Scientist: The target is bacterial large ribosomal subunit protein bL21: MFAVIRTGGKQYRVAENDVIKIEKLAGEPGDAVSFGEVLMIGGEGDAKIGAPLVEGATVQAEVVEQMRNKKVIIFKKRRRQNSRRKNGHRQHQSIVRITGISA

The starting nanobody, numbered sequentially along its chain, is: DVQLVESGGGLVQAGGSLRLSCAASGFTSEPIAMYWGRQAPGKGREWVSGIVVEFDLTAYASSVKGRFTISRDNAKNTLYLQMNNLKPEDTALYYCARADNGPTLFHYWGQGTQVTVSS

Modelled complex:
Amino acid sequence: MFAVIRTGGKQYRVAENDVIKIEKLAGEPGDAVSFGEVLMIGGEGDAKIGAPLVEGATVQAEVVEQMRNKKVIIFKKRRRQNSRRKNGHRQHQSIVRITGISA
Amino acid sequence: DVQLVESGGGLVQAGGSLRLSCAASGFTSEPIAMYWGRQAPGKGREWVSGIVVEFDLTAYASSVKGRFTISRDNAKNTLYLQMNNLKPEDTALYYCARADNGPTLFHYWGQGTQVTVSS
Repeated sequence: MFAVIRTGGKQYRVAENDVIKIEKLAGEPGDAVSFGEVLMIGGEGDAKIGAPLVEGATVQAEVVEQMRNKKVIIFKKRRRQNSRRKNGHRQHQSIVRITGISA
Repeated sequence: DVQLVESGGGLVQAGGSLRLSCAASGFTSEPIAMYWGRQAPGKGREWVSGIVVEFDLTAYASSVKGRFTISRDNAKNTLYLQMNNLKPEDTALYYCARADNGPTLFHYWGQGTQVTVSS
């Protein structure tokens, strides 16, 4: 069973026990959070796609970590050149683990 | 002005096929989701099929699964519903709808196109 949720203006396809990195939300590691904007639930029986949200559906999660984004990005080897060098930008993100999907 | 216009409906015998189109115009961003619904005389609206655009995930009501196929043509900004093996109980006004990502989710739908399946 999976769900598609919208949080922070972005969409994520998730299943129970997935660990995902999303736009930052409040909370400390271990805190429970709930996502109420569920666009779809599928994977078992009949799928439900909302119009626009699946009514009554929620996705539960637990905050694992709060973080500022890493560098990386920088390195993507700019293939051809180094003429630019600053391209990575800082993002504030939360890592959460999905603990349940409820319809 | 944003607009959704359905076409492709008509009268068809049971067992026949129709392809509905939904042309979108005036929208400045990609939709989050698009769907077909229908309303038969004397009944409420029934969700038929939908697509979550970012992941290209589709779903169908159990009554149409295996007979109907939803698809999109991004270049033409058009949603389709291919309806095969039509039955009299598929007779309804078919509506296209879409949800857009704004400050809140906006939901738009068209006027509908009539499908009548004779037995």

Colleague: The structures and binding changes are all computed, reflecting how a prediction model rates each variant's interface rather than any measurement.

Scientist: What happens in the first round, with p.Phe55Asn + p.Ala59Met in the binder's CDR2?

Colleague: The pair is predicted to be strongly deleterious. Originally, Phe55 rests against target Val4, Gln11, Tyr12 and Arg13, and Ala59 against target Ile49. The variant cannot be placed reliably. Losing the aromatic surface or crowding a small site could be responsible, but the effects cannot be separated. The starting sequence remains the working design.

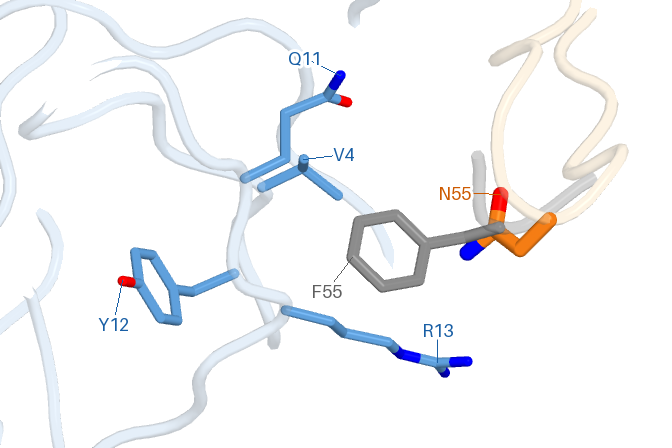
Binder p.Phe55Asn is overlaid on the earlier pose, with the old side chain gray, the new one orange, and target Val4, Gln11, Tyr12 and Arg13 blue. The close-ups each come from a single predicted structure, whose polar contacts are dashed; a bond that most other predictions lack is treated as absent in the text.

Scientist: How about p.Ile32Glu + p.Ile51Met, in CDR1 and CDR2?

Colleague: That comes out far behind in the prediction and is dropped. Binder Ile32 lies against target Leu39, while binder Ile51 only grazes target Ile49. No dependable binding arrangement emerges afterward. A charge beside leucine is plausibly costly, though the methionine may contribute.

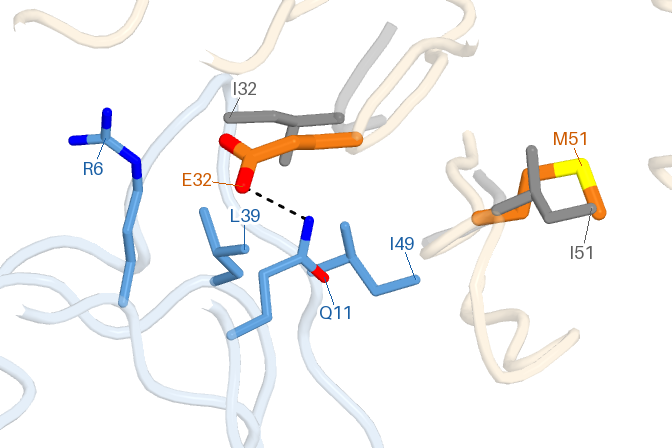
Binder p.Ile32Glu + p.Ile51Met is shown with target Arg6, Gln11, Leu39 and Ile49.

Scientist: And p.Ala99Ile + p.Gly102Thr in CDR3?

Colleague: The modelled interface improves, and both substitutions enter the working design. Position 99 still meets target Pro52, and the backbone at 102 keeps its hydrogen bond to target Arg6. Binder Ile32 also gains contact with target Gln11. Isoleucine may cover the proline more fully, or threonine may restrain the loop, but neither can be credited alone.

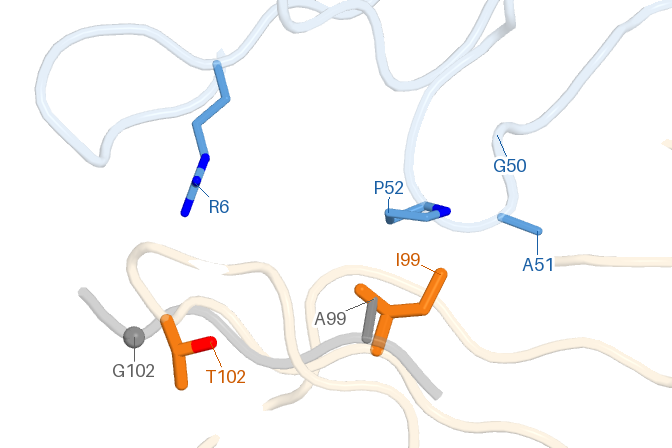
Binder p.Ala99Ile + p.Gly102Thr appears with target Arg6, Gly50, Ala51 and Pro52.

Scientist: What does p.Phe55Trp do in CDR2?

Colleague: Predicted binding is reduced, so Phe55 stays. Tryptophan retains contact with target Val4, Tyr12 and Arg13 and forms a hydrogen bond to Gln11. However, binder Ile32 loses its packing against target Gln11, as does binder Leu57 against target Arg13. The larger ring seems to disturb its neighbours more than the new bond repays.

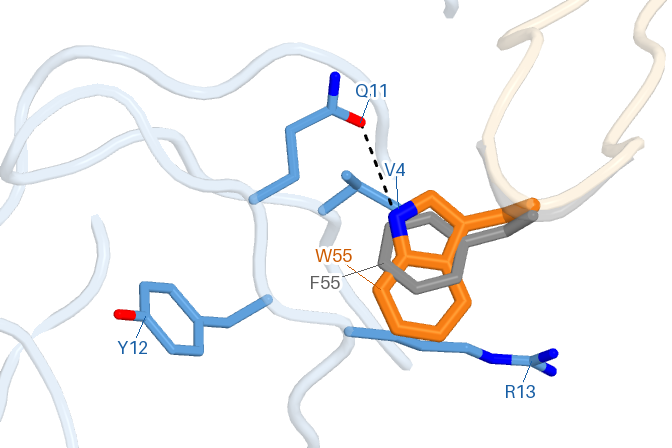
Binder p.Phe55Trp is shown with target Val4, Gln11, Tyr12 and Arg13.

Scientist: In the same loop, how does p.Ala59Asp fare?

Colleague: The modelled interface deteriorates sharply, and alanine is retained. In the working design its methyl group sits against target Ala47 and Ile49, whereas the variant has no trustworthy placement. Aspartate would probably have to shed water in this nonpolar spot with little compensation.

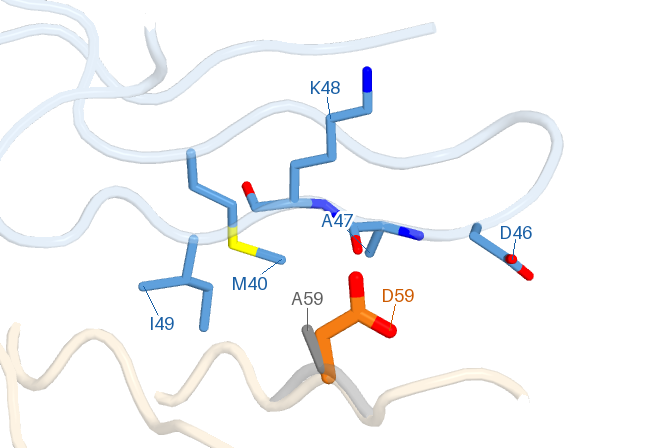
Binder p.Ala59Asp is overlaid on the earlier pose beside target Met40, Asp46, Ala47, Lys48 and Ile49.

Scientist: What is the result for p.His107Arg in CDR3?

Colleague: It is predicted to be beneficial and is carried forward. Histidine leans on target Ala51 and Pro52, while arginine instead makes a hydrogen bond to the backbone of Ala51. Its long side chain, tipped with hydrogen bond donors, may be well suited to reaching a carbonyl in this target loop.

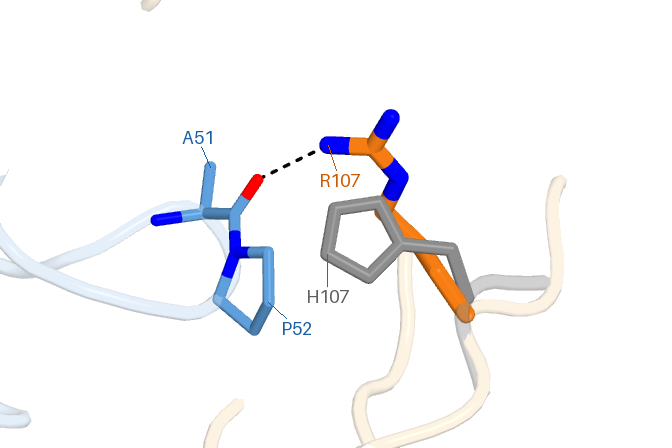
Binder p.His107Arg appears beside target Ala51 and Pro52.

Scientist: Staying in CDR3, what about p.Leu105Gly + p.Arg107Glu?

Colleague: Predicted binding is greatly reduced, and neither is kept. Leu105 normally touches target Arg6, Pro52 and Leu53, and Arg107 bonds to the backbone of target Ala51. The variant's position on the target is uncertain. Glycine removes the packing side chain and glutamate cannot donate that hydrogen bond, so either or both could matter.

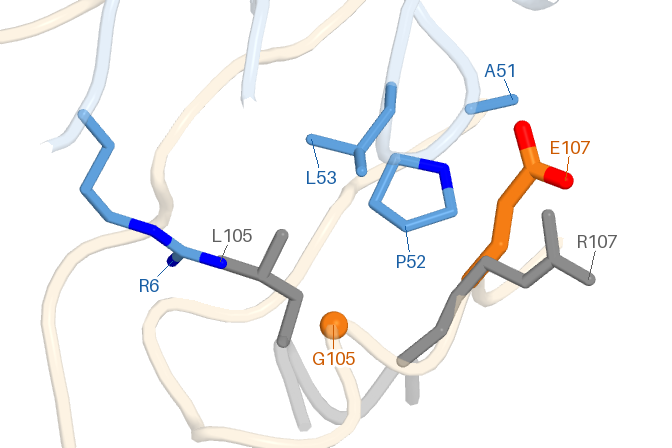
Binder p.Leu105Gly + p.Arg107Glu is shown with target Arg6, Ala51, Pro52 and Leu53.

Scientist: How does the round with p.Tyr35Gly in CDR1 go?

Colleague: It comes out behind in the prediction, so Tyr35 remains. Tyrosine lies against target Ala51, while glycine makes no consistent contact. Packing also disappears between binder Val52 and target Ile49, and between binder Ile99 and target Ala51. That suggests the ring supports the surrounding interface as well as touching the target itself.

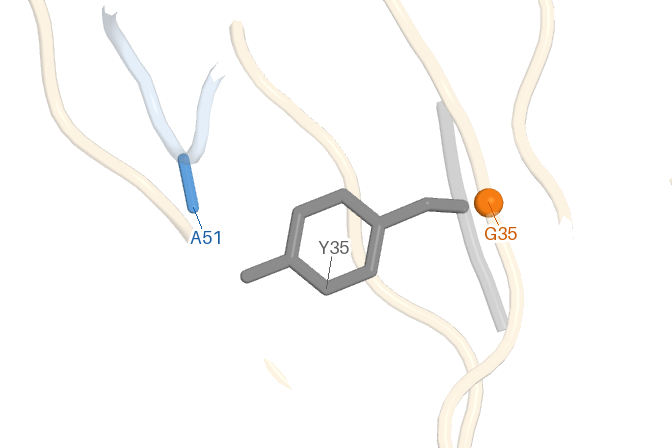
Binder p.Tyr35Gly is drawn beside target Ala51.

Scientist: What follows from p.Asn101Trp in CDR3?

Colleague: A large deterioration in the modelled interface rules it out. Asn101 forms hydrogen bonds with target Arg6 and the backbone of target Gly9. With tryptophan, no convincing complex is predicted. A bulky indole probably cannot reproduce the bonding geometry of the small amide.

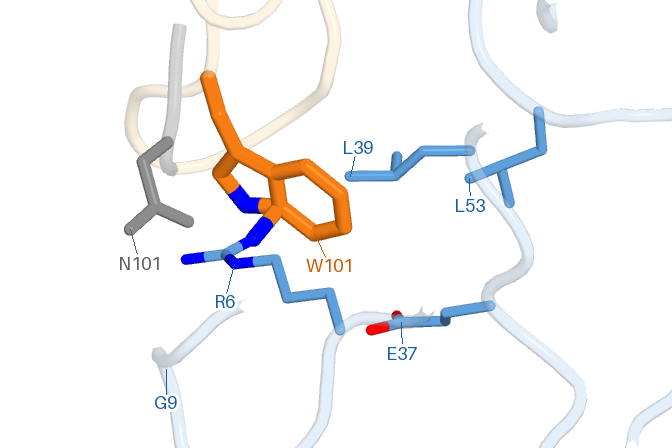
Binder p.Asn101Trp appears with target Arg6, Gly9, Glu37, Leu39 and Leu53.

Scientist: And p.Asn101Asp + p.Thr102Asp, in that same stretch?

Colleague: This is also predicted to be strongly deleterious, leaving the working design as it is. Both original residues bond to target Arg6, and Asn101 also to target Gly9, but the variant has no reliable placement. Acids near an arginine might look attractive, yet aspartate lacks asparagine's side-chain donor. That could explain the loss, although the charge at 102 may contribute.

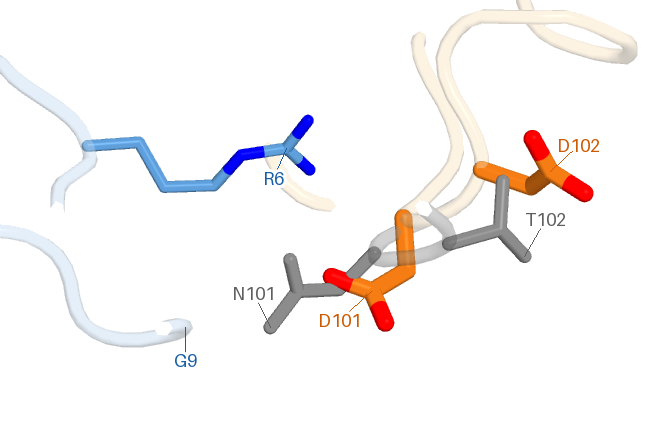
Binder p.Asn101Asp + p.Thr102Asp is shown with target Arg6 and Gly9.

Scientist: What about p.Glu54Pro in CDR2?

Colleague: Predicted binding is reduced, and glutamate stays. Either residue touches target Gln11. With proline, binder Val52 even gains contact with target Val4, and the backbone of binder Val53 bonds to target Gln11. The contacts do not explain this result.

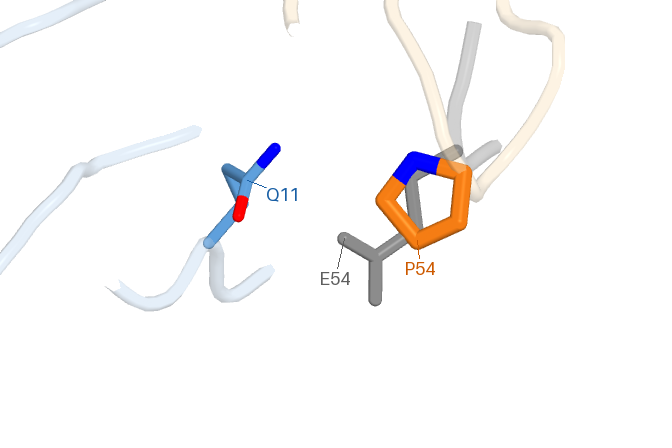
Binder p.Glu54Pro is drawn beside target Gln11.

Scientist: How does p.Ile32Ala in CDR1 compare?

Colleague: It falls far behind in the prediction and is discarded. Isoleucine spans target Gln11 and Leu39, whereas alanine only brushes Gln11. Binder Asn101 also loses its hydrogen bond to the backbone of target Gly9. The larger side chain may help seat the binder so that CDR3 can make that bond.

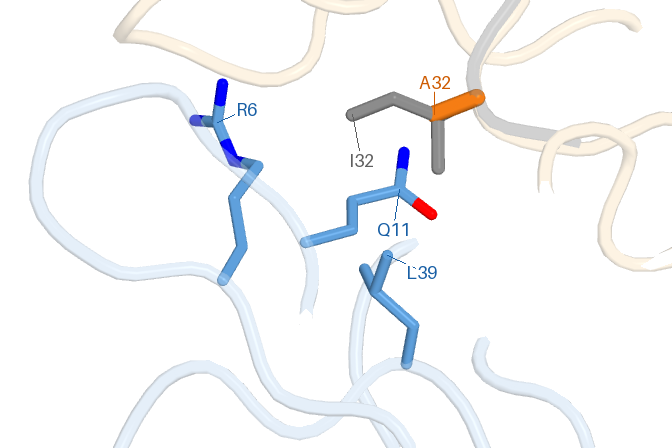
Binder p.Ile32Ala appears with target Arg6, Gln11 and Leu39.

Scientist: What happens with p.Phe55Glu in CDR2?

Colleague: The modelled interface deteriorates severely, so phenylalanine is kept. Its contacts with target Val4, Gln11, Tyr12 and Arg13 give way to an uncertain arrangement. A possible charge pair with Arg13 apparently cannot replace a ring lying across this strand surface. Taken with the tryptophan result, this suggests that both nonpolar character and size matter.

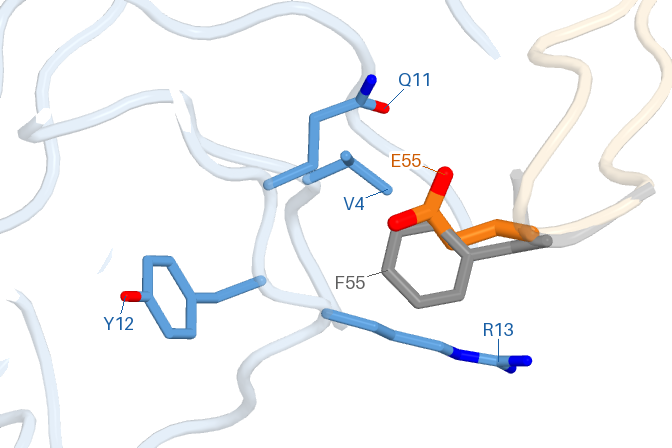
Binder p.Phe55Glu is overlaid on the earlier pose with target Val4, Gln11, Tyr12 and Arg13.

Scientist: And p.Ala33Ile in CDR1?

Colleague: Predicted binding is improved, and Ile33 joins the working design. Alanine has no persistent contact with the target, but isoleucine reaches target Leu39, Ile49 and Gly50. It seems to fill unused space against a hydrophobic patch that binder Ile32 and Val52 already border.

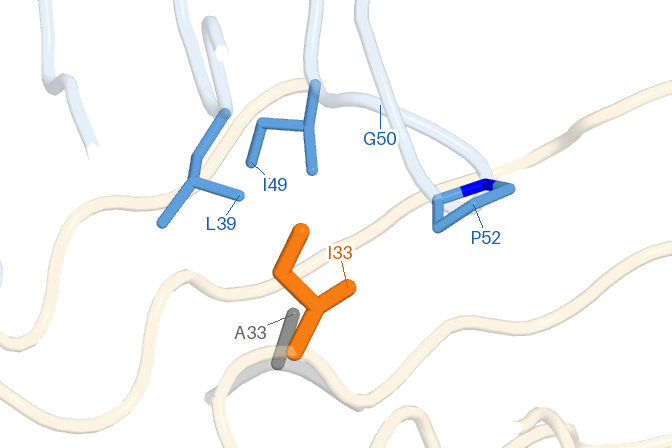
Binder p.Ala33Ile is shown with target Leu39, Ile49, Gly50 and Pro52.

Scientist: What does p.Ile99Val do in CDR3?

Colleague: It is predicted to be neutral, so the working design keeps Ile99. Valine still rests on target Pro52, and binder Arg107 gains packing against target Ala51 and Pro52. Either branched hydrophobic side chain appears adequate here.

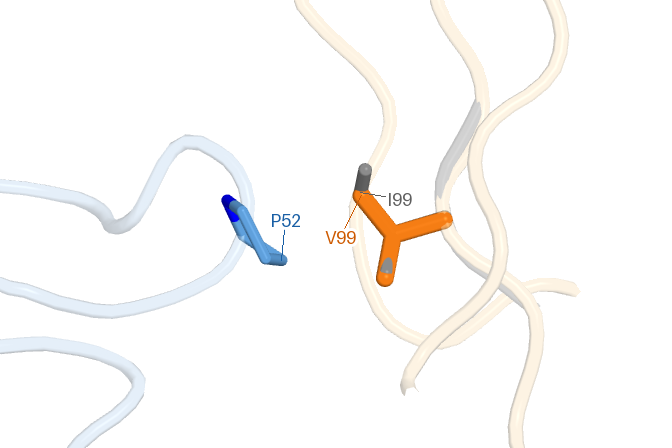
Binder p.Ile99Val is drawn beside target Pro52.

Scientist: How about p.Ile33Leu + p.Thr58Leu, in CDR1 and CDR2?

Colleague: The pair comes out far behind in the prediction and is not adopted. Leu33 keeps the contacts with target Leu39, Ile49 and Gly50 and adds Pro52. Position 58 goes from skimming target Met40 and Ile49 to skimming Met40 alone. Binder Trp47 and Val52 gain contact with target Ile49 and Val4 respectively, and the backbone of binder Pro103 bonds to target Arg6. Meanwhile, binder Glu54 loses the hydrogen bond it makes to target Gln11 in the working design. The binder may have shifted, but these contacts do not clearly explain so large a loss, and neither substitution can be singled out.

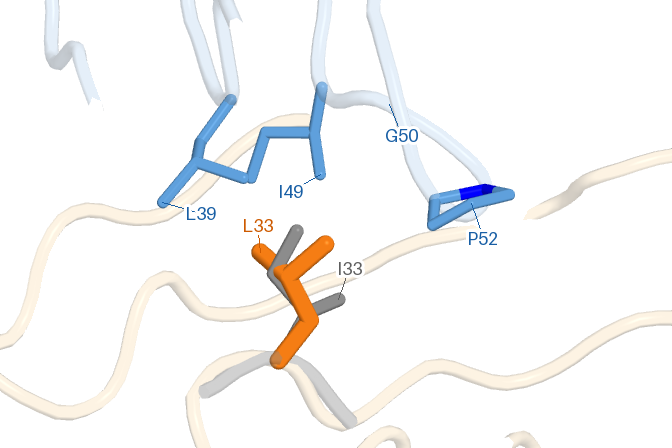
Binder p.Ile33Leu appears with target Leu39, Ile49, Gly50 and Pro52.

Scientist: What is the outcome of p.Arg107Ile in CDR3?

Colleague: Predicted binding is essentially unchanged, and Arg107 stays. Isoleucine gives up the hydrogen bond to the backbone of target Ala51 and settles against target Pro52. Nonpolar contact apparently compensates, so that bond does not look indispensable.

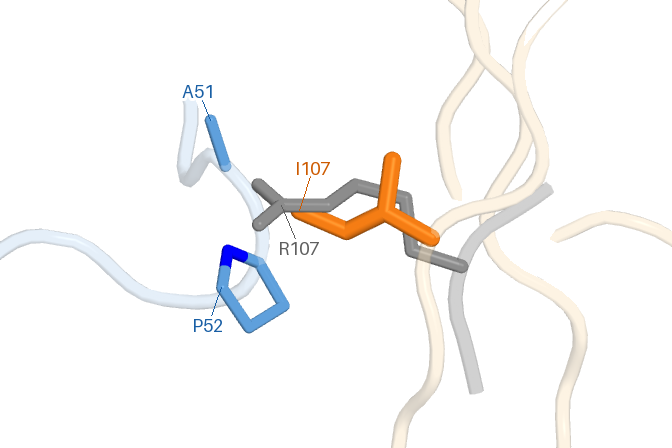
Binder p.Arg107Ile is shown with target Ala51 and Pro52.

Scientist: Which design is best overall?

Colleague: The one carrying p.Ala33Ile + p.Ala99Ile + p.Gly102Thr + p.His107Arg comes out far ahead of the start in the prediction. Its interface is modelled with confidence and also includes a salt bridge between binder framework Lys65 and target Asp46. Its sequence is: DVQLVESGGGLVQAGGSLRLSCAASGFTSEPIIMYWGRQAPGKGREWVSGIVVEFDLTAYASSVKGRFTISRDNAKNTLYLQMNNLKPEDTALYYCARIDNTPTLFRYWGQGTQVTVSS

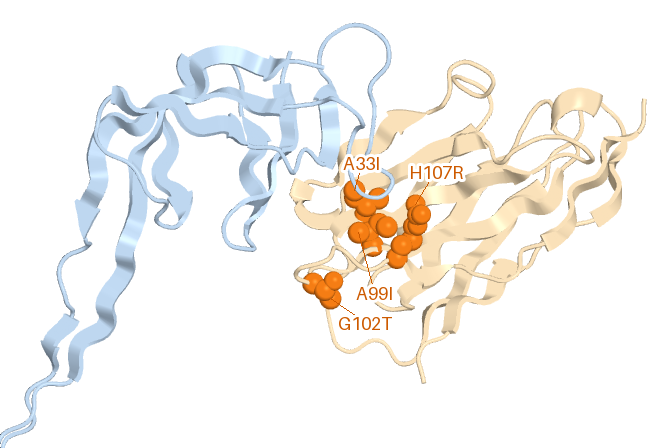
The whole final complex shows the target in pale blue and the binder in pale orange, with side chains that differ from the start as orange spheres.

Scientist: So what does this target want from a binder?

Colleague: The predictions favor closely fitted hydrophobic side chains beside a small polar anchor. On the target's strands, that means binder Phe55 across Val4, Gln11, Tyr12 and Arg13, and binder Ile32 spanning Gln11 and Leu39. Binder Ile33 extends the packing toward target Ile49, while a small alanine suits position 59. Binder Val52 and Leu57 cover target Met40, though neither is varied.

Around target Ala51, Pro52 and Leu53, the predictions favor the binder's aromatic Tyr35, isoleucine or valine at 99, and probably Leu105. Position 107 can offer either arginine's hydrogen bond or isoleucine's packing. The polar anchor is binder Asn101, bonding to target Arg6 and Gly9, with the backbone at 102 also holding Arg6.

The predictions argue against trimming binder positions 32 or 35, putting tryptophan at 55 or 101, introducing proline at 54, or placing an acid at 55 or 59. Acids at 32, 101, 102 and 107 are suspect too, although that evidence comes only from paired substitutions. Added bulk looks most useful where it reaches uncovered hydrophobic surface and leaves neighbouring contacts intact.